The target is a Zf-HC2 domain-containing protein from Bdellovibrionota.

Target sequence: MANFTDLELLILEKESVTCADVDALTYEYVEGELSESIRGRLDTHICSCEYCQENLWAYRETISLARELRDELQPVPTRVKQNLRKALNERLGLSLPLGDS

Starting nanobody, numbered sequentially along the chain: QVQLAESGGGLVQAGGSLRLSCAASGRNFRIYDIGWFRQAPGKERDFVAGIIADRGNAYYADSVKGRFTITRDNYKNTLYLQMDSLKPEDTAVYYCKGFLRDDDLGKYVHVWGQGTLVTVSS

Modelled complex:
Amino acid sequence: MANFTDLELLILEKESVTCADVDALTYEYVEGELSESIRGRLDTHICSCEYCQENLWAYRETISLARELRDELQPVPTRVKQNLRKALNERLGLSLPLGDS
Amino acid sequence: QVQLAESGGGLVQAGGSLRLSCAASGRNFRIYDIGWFRQAPGKERDFVAGIIADRGNAYYADSVKGRFTITRDNYKNTLYLQMDSLKPEDTAVYYCKGFLRDDDLGKYVHVWGQGTLVTVSS
């Protein structure tokens, strides 16, 4: 049954998309799980919103890196782990340990 | 440092056409999102058209759909706005705006051009 979630239905009915709407659907947007109509409405807002442009690119880079680590069967080199922790701290506001040396 | 420079503005009669250009200059940069905004006297700056580089799709404000076409020439690092069927309400200063990675600075930056005036007379 459900073609859209309750949030997606709300967005289809709204006059304009807000930053909060983009934030709420960031995962689905990055994963390509939105219908063309919902994505089009989000993209129209993103084209004119610096906050959303920055957040989506930061989120996309963080998710892409996390996926690479999950999909690997071999140990992750130390430098890659440090770079991931740095990216997560910077983009998500976490306090993961960065250094060793 | 990356700079954006608009050109192609001018005076045109209603129903006419203009083509604006936005040239990006600098070294070691990559453009992610880029678009056109406009500001009429006494009004806020409004979105006109944009391209999200991730997918390359163009998006337009409702007021310009079917009349304006945005394109990008990646070889020339130039963004174009073809404006057809111009109306007096299209009179504004048109700004190019980019969201890009400046690899020399190691940062994502937002860059605005200085603007080009378009006047549409009735």

All structures and binding outcomes are predictions from modeled complexes, not measurements.

## Trial 1: F99N

F99N is predicted to underperform the parent, which at this stage is the starting nanobody. Phe99, in the binder's CDR3, lies against target Gln53, Glu54 and Trp57. Asparagine replaces its broad nonpolar ring with a small amide, probably leaving these residues poorly covered. The variant cannot be placed reliably on the target, and Phe99 is kept.

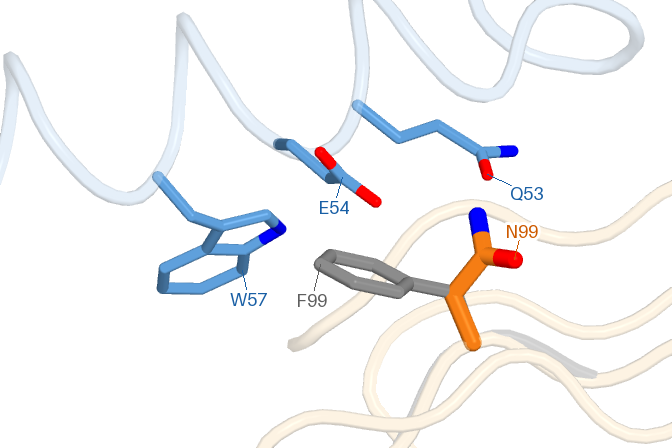
F99N is overlaid on the parent's pose near target Gln53, Glu54 and Trp57, with the old side chain in gray, the new one in orange and target residues in blue. Throughout, dashed lines are the polar contacts of just the one model drawn; the text goes by what most predictions agree on, which may be fewer bonds.

## Trial 2: Y108V

The modeling suggests that Y108V loosens binding relative to the parent. Tyr108 of CDR3 forms a hydrogen bond with target Glu61. Valine is much shorter and has no side-chain donor, so loss of this bond is a likely cause, although the variant's position on the target is uncertain. Tyr108 stays.

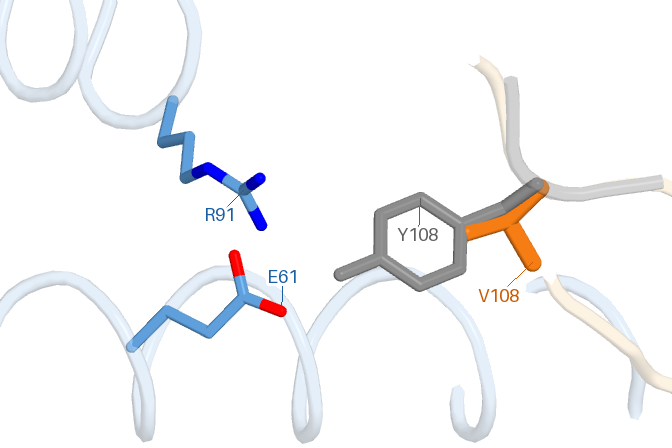
Y108V is overlaid on the parent's pose, with target Glu61 and Arg91.

## Trial 3: K97H

Modeled with the target, the K97H variant appears to be a weaker binder than the parent. Lys97 of CDR3 rests against target Glu50, forms a salt bridge with it and hydrogen-bonds to target Gln53. Histidine is shorter and mostly neutral, so it probably cannot reproduce this arrangement. No dependable binding mode emerges, and the lysine is retained.

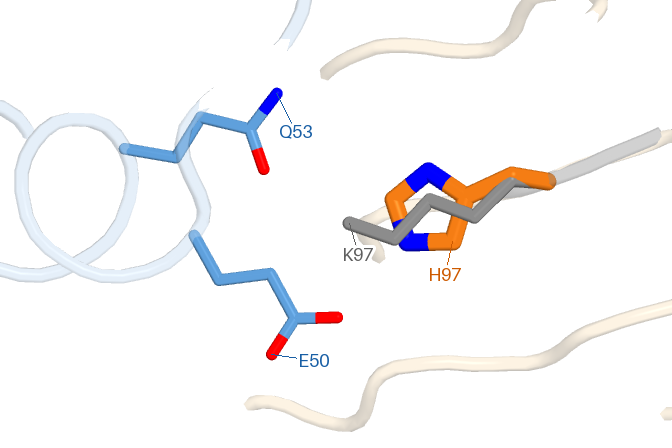
K97H is overlaid on the parent's pose beside target Glu50 and Gln53.

## Trial 4: I52T and F99L

Together, I52T and F99L are expected to weaken binding. Ile52 of CDR2 packs against target Asp43, Ile46 and Cys47, and threonine offers less nonpolar surface there. Leucine at binder position 99 remains hydrophobic but lacks the flat ring that meets target Gln53, Glu54 and Trp57. The variant has no reliable pose, and either mutation could be responsible. Neither is carried forward.

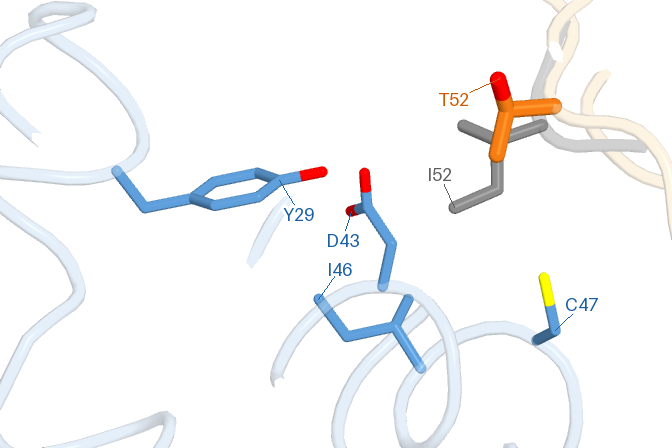
I52T is overlaid on the parent's pose among target Tyr29, Asp43, Ile46 and Cys47.

## Trial 5: R55Y and K107S

Following R55Y and K107S, the complex is predicted to be less stable than the parent's. Arg55 of CDR2 touches target Arg39 despite their shared positive charge, while Lys107 of CDR3 makes no consistent contact. Tyrosine might relieve that repulsion, but the pair also removes two positive charges from a binder facing several acidic residues. With the variant's placement unresolved, the contacts do not identify a cause. Both mutations are dropped.

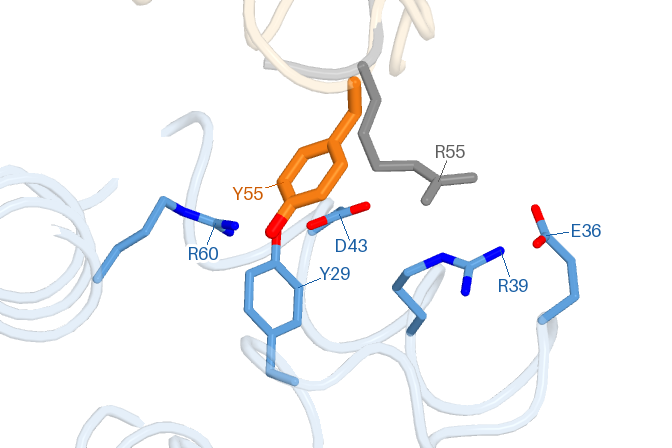
R55Y is overlaid on the parent's pose, with target Tyr29, Arg39, Asp43 and Arg60.

## Trial 6: D33V

Once D33V is in the sequence, predicted affinity is much higher. Asp33 of CDR1 contacts only target Gln53, whereas valine keeps that contact and adds target Cys47 and Trp57. Burying a carboxylate without a compensating partner is costly, and a compact hydrophobic group probably suits the neighboring cysteine and indole ring far better. This variant becomes the parent.

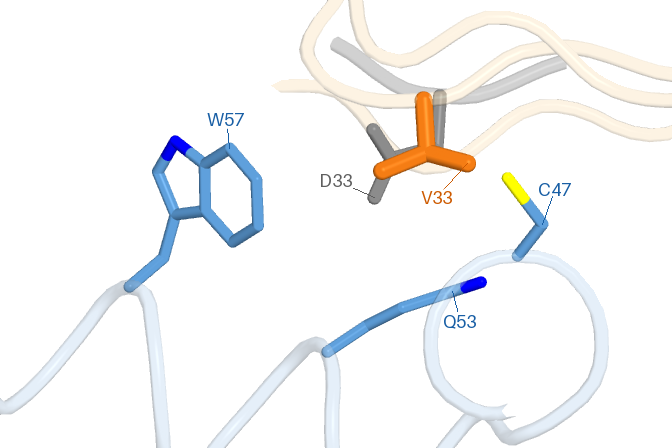
D33V is shown with target Cys47, Gln53 and Trp57.

## Trial 7: N57D and Y59H

The combination of N57D and Y59H is predicted to outperform the parent. In CDR2, Asn57 only grazes target Glu36, whereas aspartate forms a salt bridge with target Arg39, albeit near the like-charged target Asp43. Histidine at binder position 59 preserves the tyrosine's hydrogen bond to Asp43 and its packing against target Asp43, Thr44 and Cys47, but loses target Gly40. The new salt bridge is a plausible source of the gain, though neither mutation is tested alone. Both enter the parent.

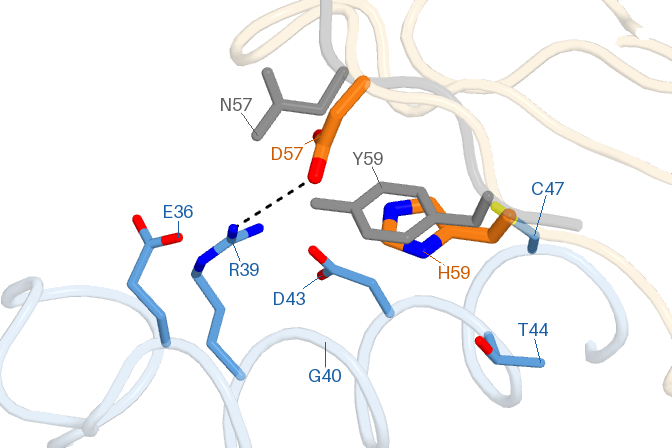
N57D and Y59H are shown with target Glu36, Arg39, Gly40, Asp43, Thr44 and Cys47.

## Trial 8: R101Y

The modeled complex suggests that R101Y leaves binding essentially unchanged. Neither arginine nor tyrosine at this CDR3 position has a lasting contact with the target, which probably explains the tolerance. Elsewhere, binder Arg55 now lies near the similarly charged target Arg60, with no evident net effect. The parent is kept.

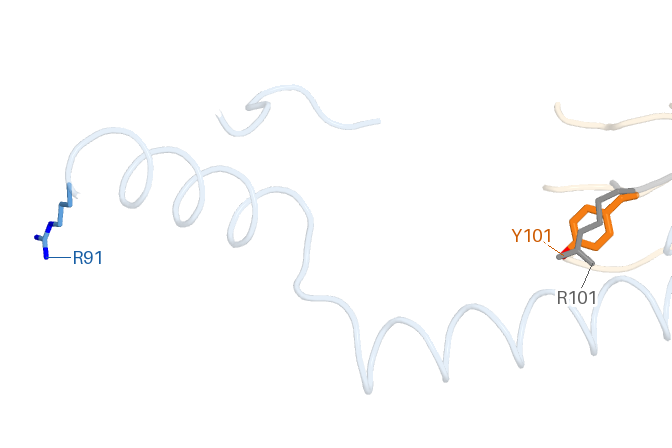
R101Y is shown with target Arg91.

## Trial 9: D54E

In the model, the D54E variant seems to bind about as well as the parent. Asp54 of CDR2 forms a salt bridge with target Arg60, and glutamate does the same. The flexible arginine can presumably accommodate the extra methylene, so either acid serves. Asp54 remains.

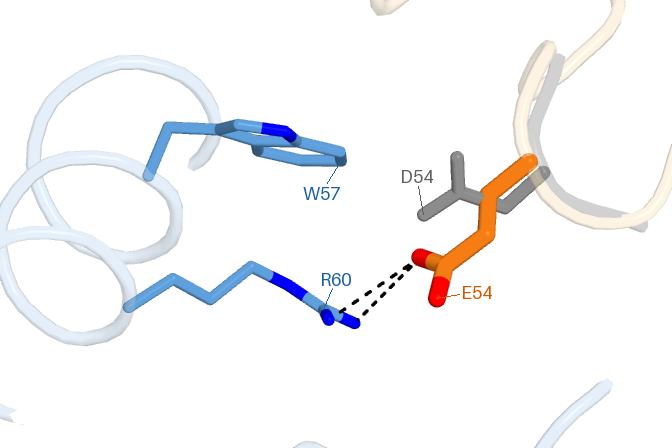
D54E is shown beside target Trp57 and Arg60.

## Trial 10: F99I and K107A

F99I with K107A is expected to weaken binding greatly. Isoleucine removes the ring that covers target Gln53, Glu54 and Trp57, while alanine replaces a binder lysine with no regular partner. The variant yields no trustworthy pose. Position 99 is the likelier cause, since every variant lacking Phe99 is predicted to bind less well, but a contribution from K107A cannot be excluded. Both are discarded.

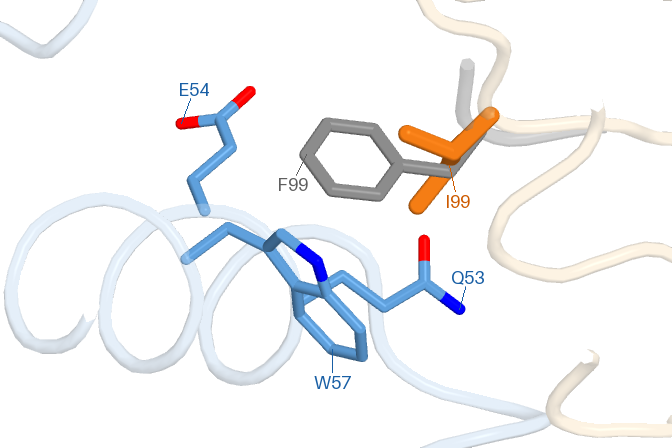
F99I is overlaid on the parent's pose against target Gln53, Glu54 and Trp57.

## Trial 11: V33Q

Following V33Q, the computed complex is less stable than the parent's. Glutamine still packs against target Cys47 and Gln53 and adds a hydrogen bond to the latter, while binder Arg55 gains one to the backbone of target Tyr29. However, both position 33 and binder Tyr108 lose contact with target Trp57. Nonpolar packing on this tryptophan appears to be worth more than the added hydrogen bonds, in keeping with trial 6. Val33 is retained.

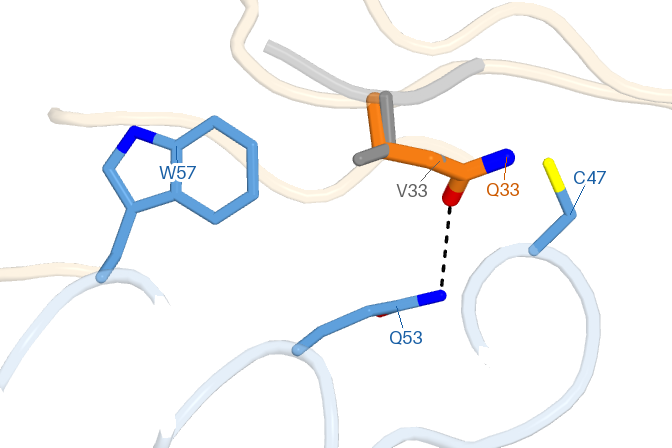
V33Q is shown with target Cys47, Gln53 and Trp57.

## Trial 12: I52R

With I52R in the sequence, predicted affinity is much lower. In the current parent, Ile52 sits against target Asp43, Ile46, Cys47 and Trp57. Although arginine could in principle pair with Asp43, its long, charged side chain probably fits this largely nonpolar site poorly. No reliable placement is found, and Ile52 stays.

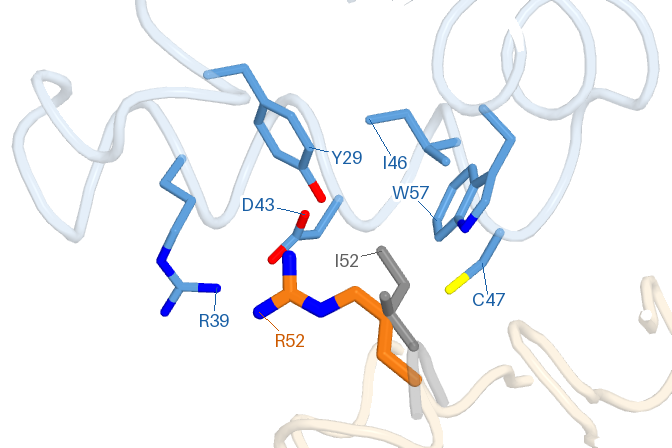
I52R is overlaid on the parent's pose among target Arg39, Asp43, Ile46, Cys47 and Trp57.

## Trial 13: Y32W

Y32W is predicted to fall short of the parent. Tyr32 of CDR1 packs against target Trp57, but the bulkier tryptophan meets target Gln53 and Leu56 instead. Binder Val33 also loses Trp57, and binder Tyr108 loses its hydrogen bond to target Glu61. The larger ring thus seems to disturb its neighbors as well as its own contact. The mutation is not adopted.

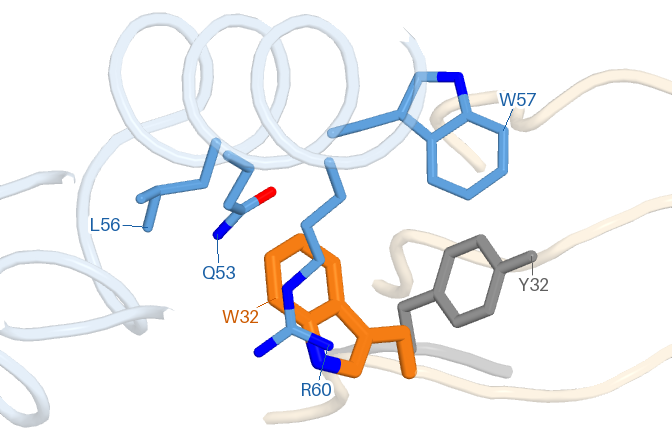
Y32W is shown with target Gln53, Leu56, Trp57 and Arg60.

## Trial 14: K107R

The modeled complex suggests that K107R makes no appreciable difference to binding. Neither side chain engages the target consistently from this part of CDR3. Because the positive charge is conserved, the trial leaves open whether losing it matters in trials 5 and 10. Lys107 is kept.

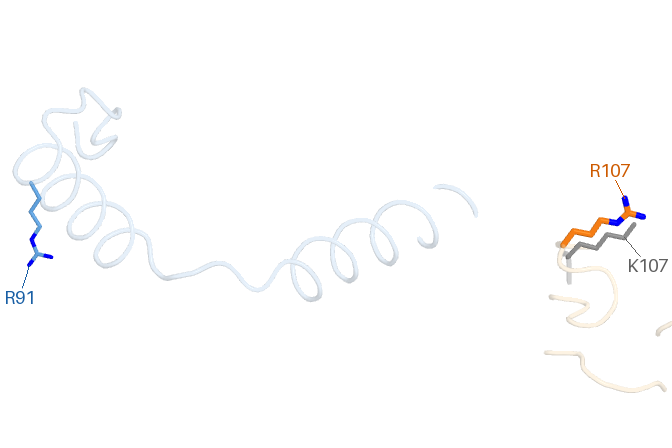
K107R is shown with target Arg91.

## Trial 15: Y32K and H59Y

Modeled on the target, the variant with Y32K and H59Y appears to bind much as the parent does. Lys32 keeps the tyrosine's contact with target Trp57, so an aromatic ring may be unnecessary here. The restored Tyr59 keeps the histidine's contacts, regains target Gly40 and adds a hydrogen bond to target Arg39. Binder Asp57 also no longer lies close to target Asp43. The result hints that Y59H contributes little in trial 7, although the two present mutations could offset each other. The parent is unchanged.

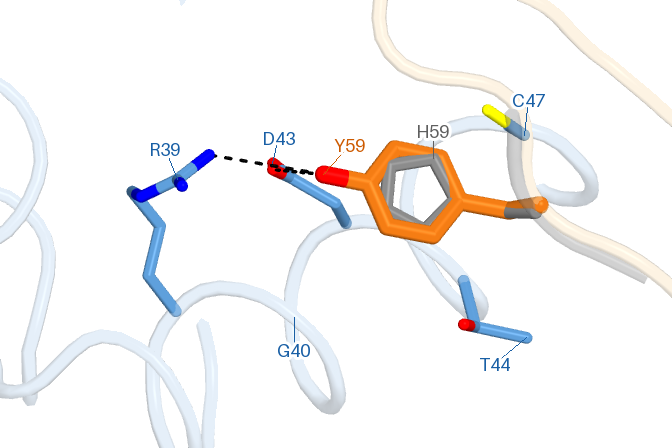
H59Y is shown with target Arg39, Gly40, Asp43, Thr44 and Cys47.

## Trial 16: D57K

D57K is expected to weaken binding sharply. Binder Asp57 lies between target Arg39, its salt-bridge partner, and target Asp43. Lysine might attract Asp43, but it would forfeit the bridge and face a positive charge at Arg39. The variant has no well-defined pose, yet the outcome suggests that Arg39 governs the charge preferred here. Asp57 is retained.

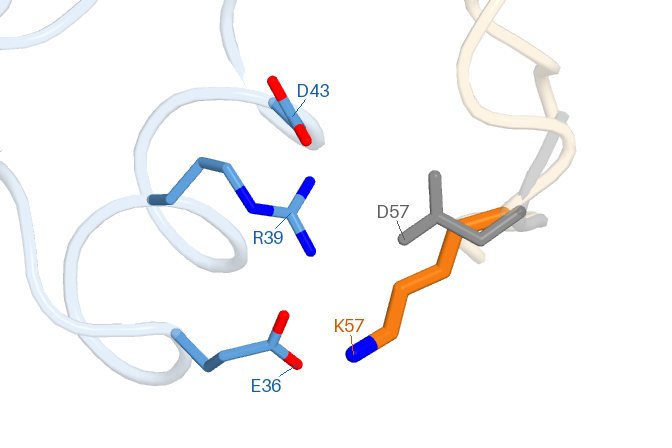
D57K is overlaid on the parent's pose near target Glu36, Arg39 and Asp43.

## Trial 17: G106R

Following G106R, the predicted complex is about as stable as the parent's. Neither glycine nor arginine at this CDR3 position holds a contact with the target, so the added side chain presumably stays in solvent. The mutation is not carried forward.

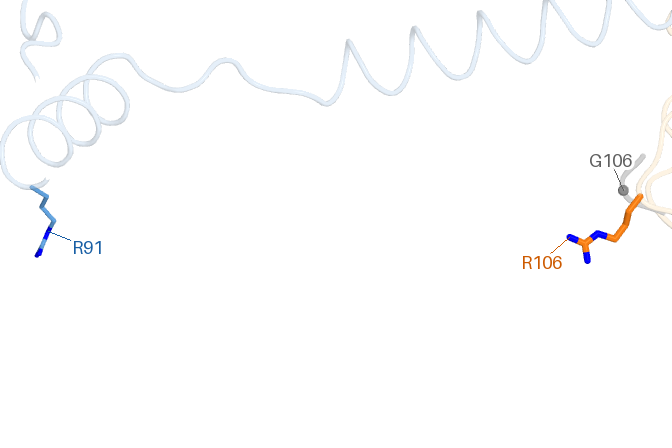
G106R is shown with target Arg91.

## Final design and target preferences

The best design is the variant from trial 7, which carries D33V, N57D and Y59H. It is predicted to bind far better than the starting nanobody, with moderate confidence in the modeled interface.

Final sequence: QVQLAESGGGLVQAGGSLRLSCAASGRNFRIYVIGWFRQAPGKERDFVAGIIADRGDAHYADSVKGRFTITRDNYKNTLYLQMDSLKPEDTAVYYCKGFLRDDDLGKYVHVWGQGTLVTVSS

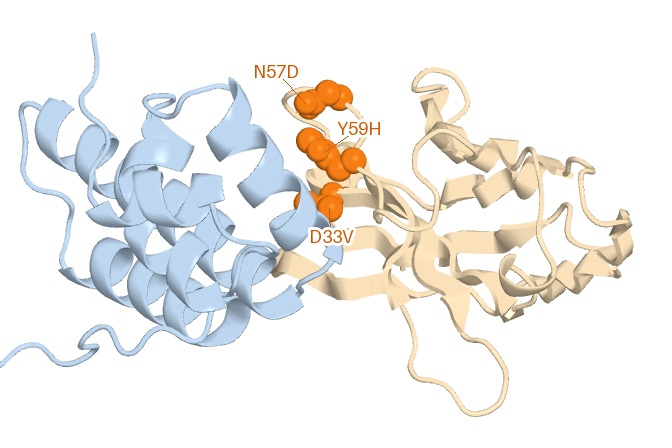
The final complex is shown with the target in pale blue, the binder in pale orange and the side chains that differ from the start as orange spheres.

The predictions favor close nonpolar packing on the helical surface around target Ile46, Cys47, Gln53 and Trp57. On the binder, this means a small hydrophobic residue at 33, an aliphatic one at 52, phenylalanine at 99, and a residue at 32 that stays against Trp57. Framework Phe37 and Phe47 also contact target Ser48, but are untested.

Around this core, the predictions favor complementary polar groups: an acid at binder position 57 for target Arg39, either acid at 54 for Arg60, lysine at 97 for Glu50 and Gln53, and tyrosine at 108 for Glu61. Histidine or tyrosine at binder position 59 can hydrogen-bond to target Asp43. Binder Arg55, which in the final model pairs with Asp43 and hydrogen-bonds to target Tyr29, is not tested alone, and binder His110, which bonds to target Glu54, is never varied. Single mutations at binder positions 101, 106 and 107 offer no predicted gain.

The changes to avoid, according to the models, are polar or charged side chains at binder positions 33 and 52, a positive charge at 57, tryptophan at 32, and smaller replacements for Lys97, Phe99 or Tyr108.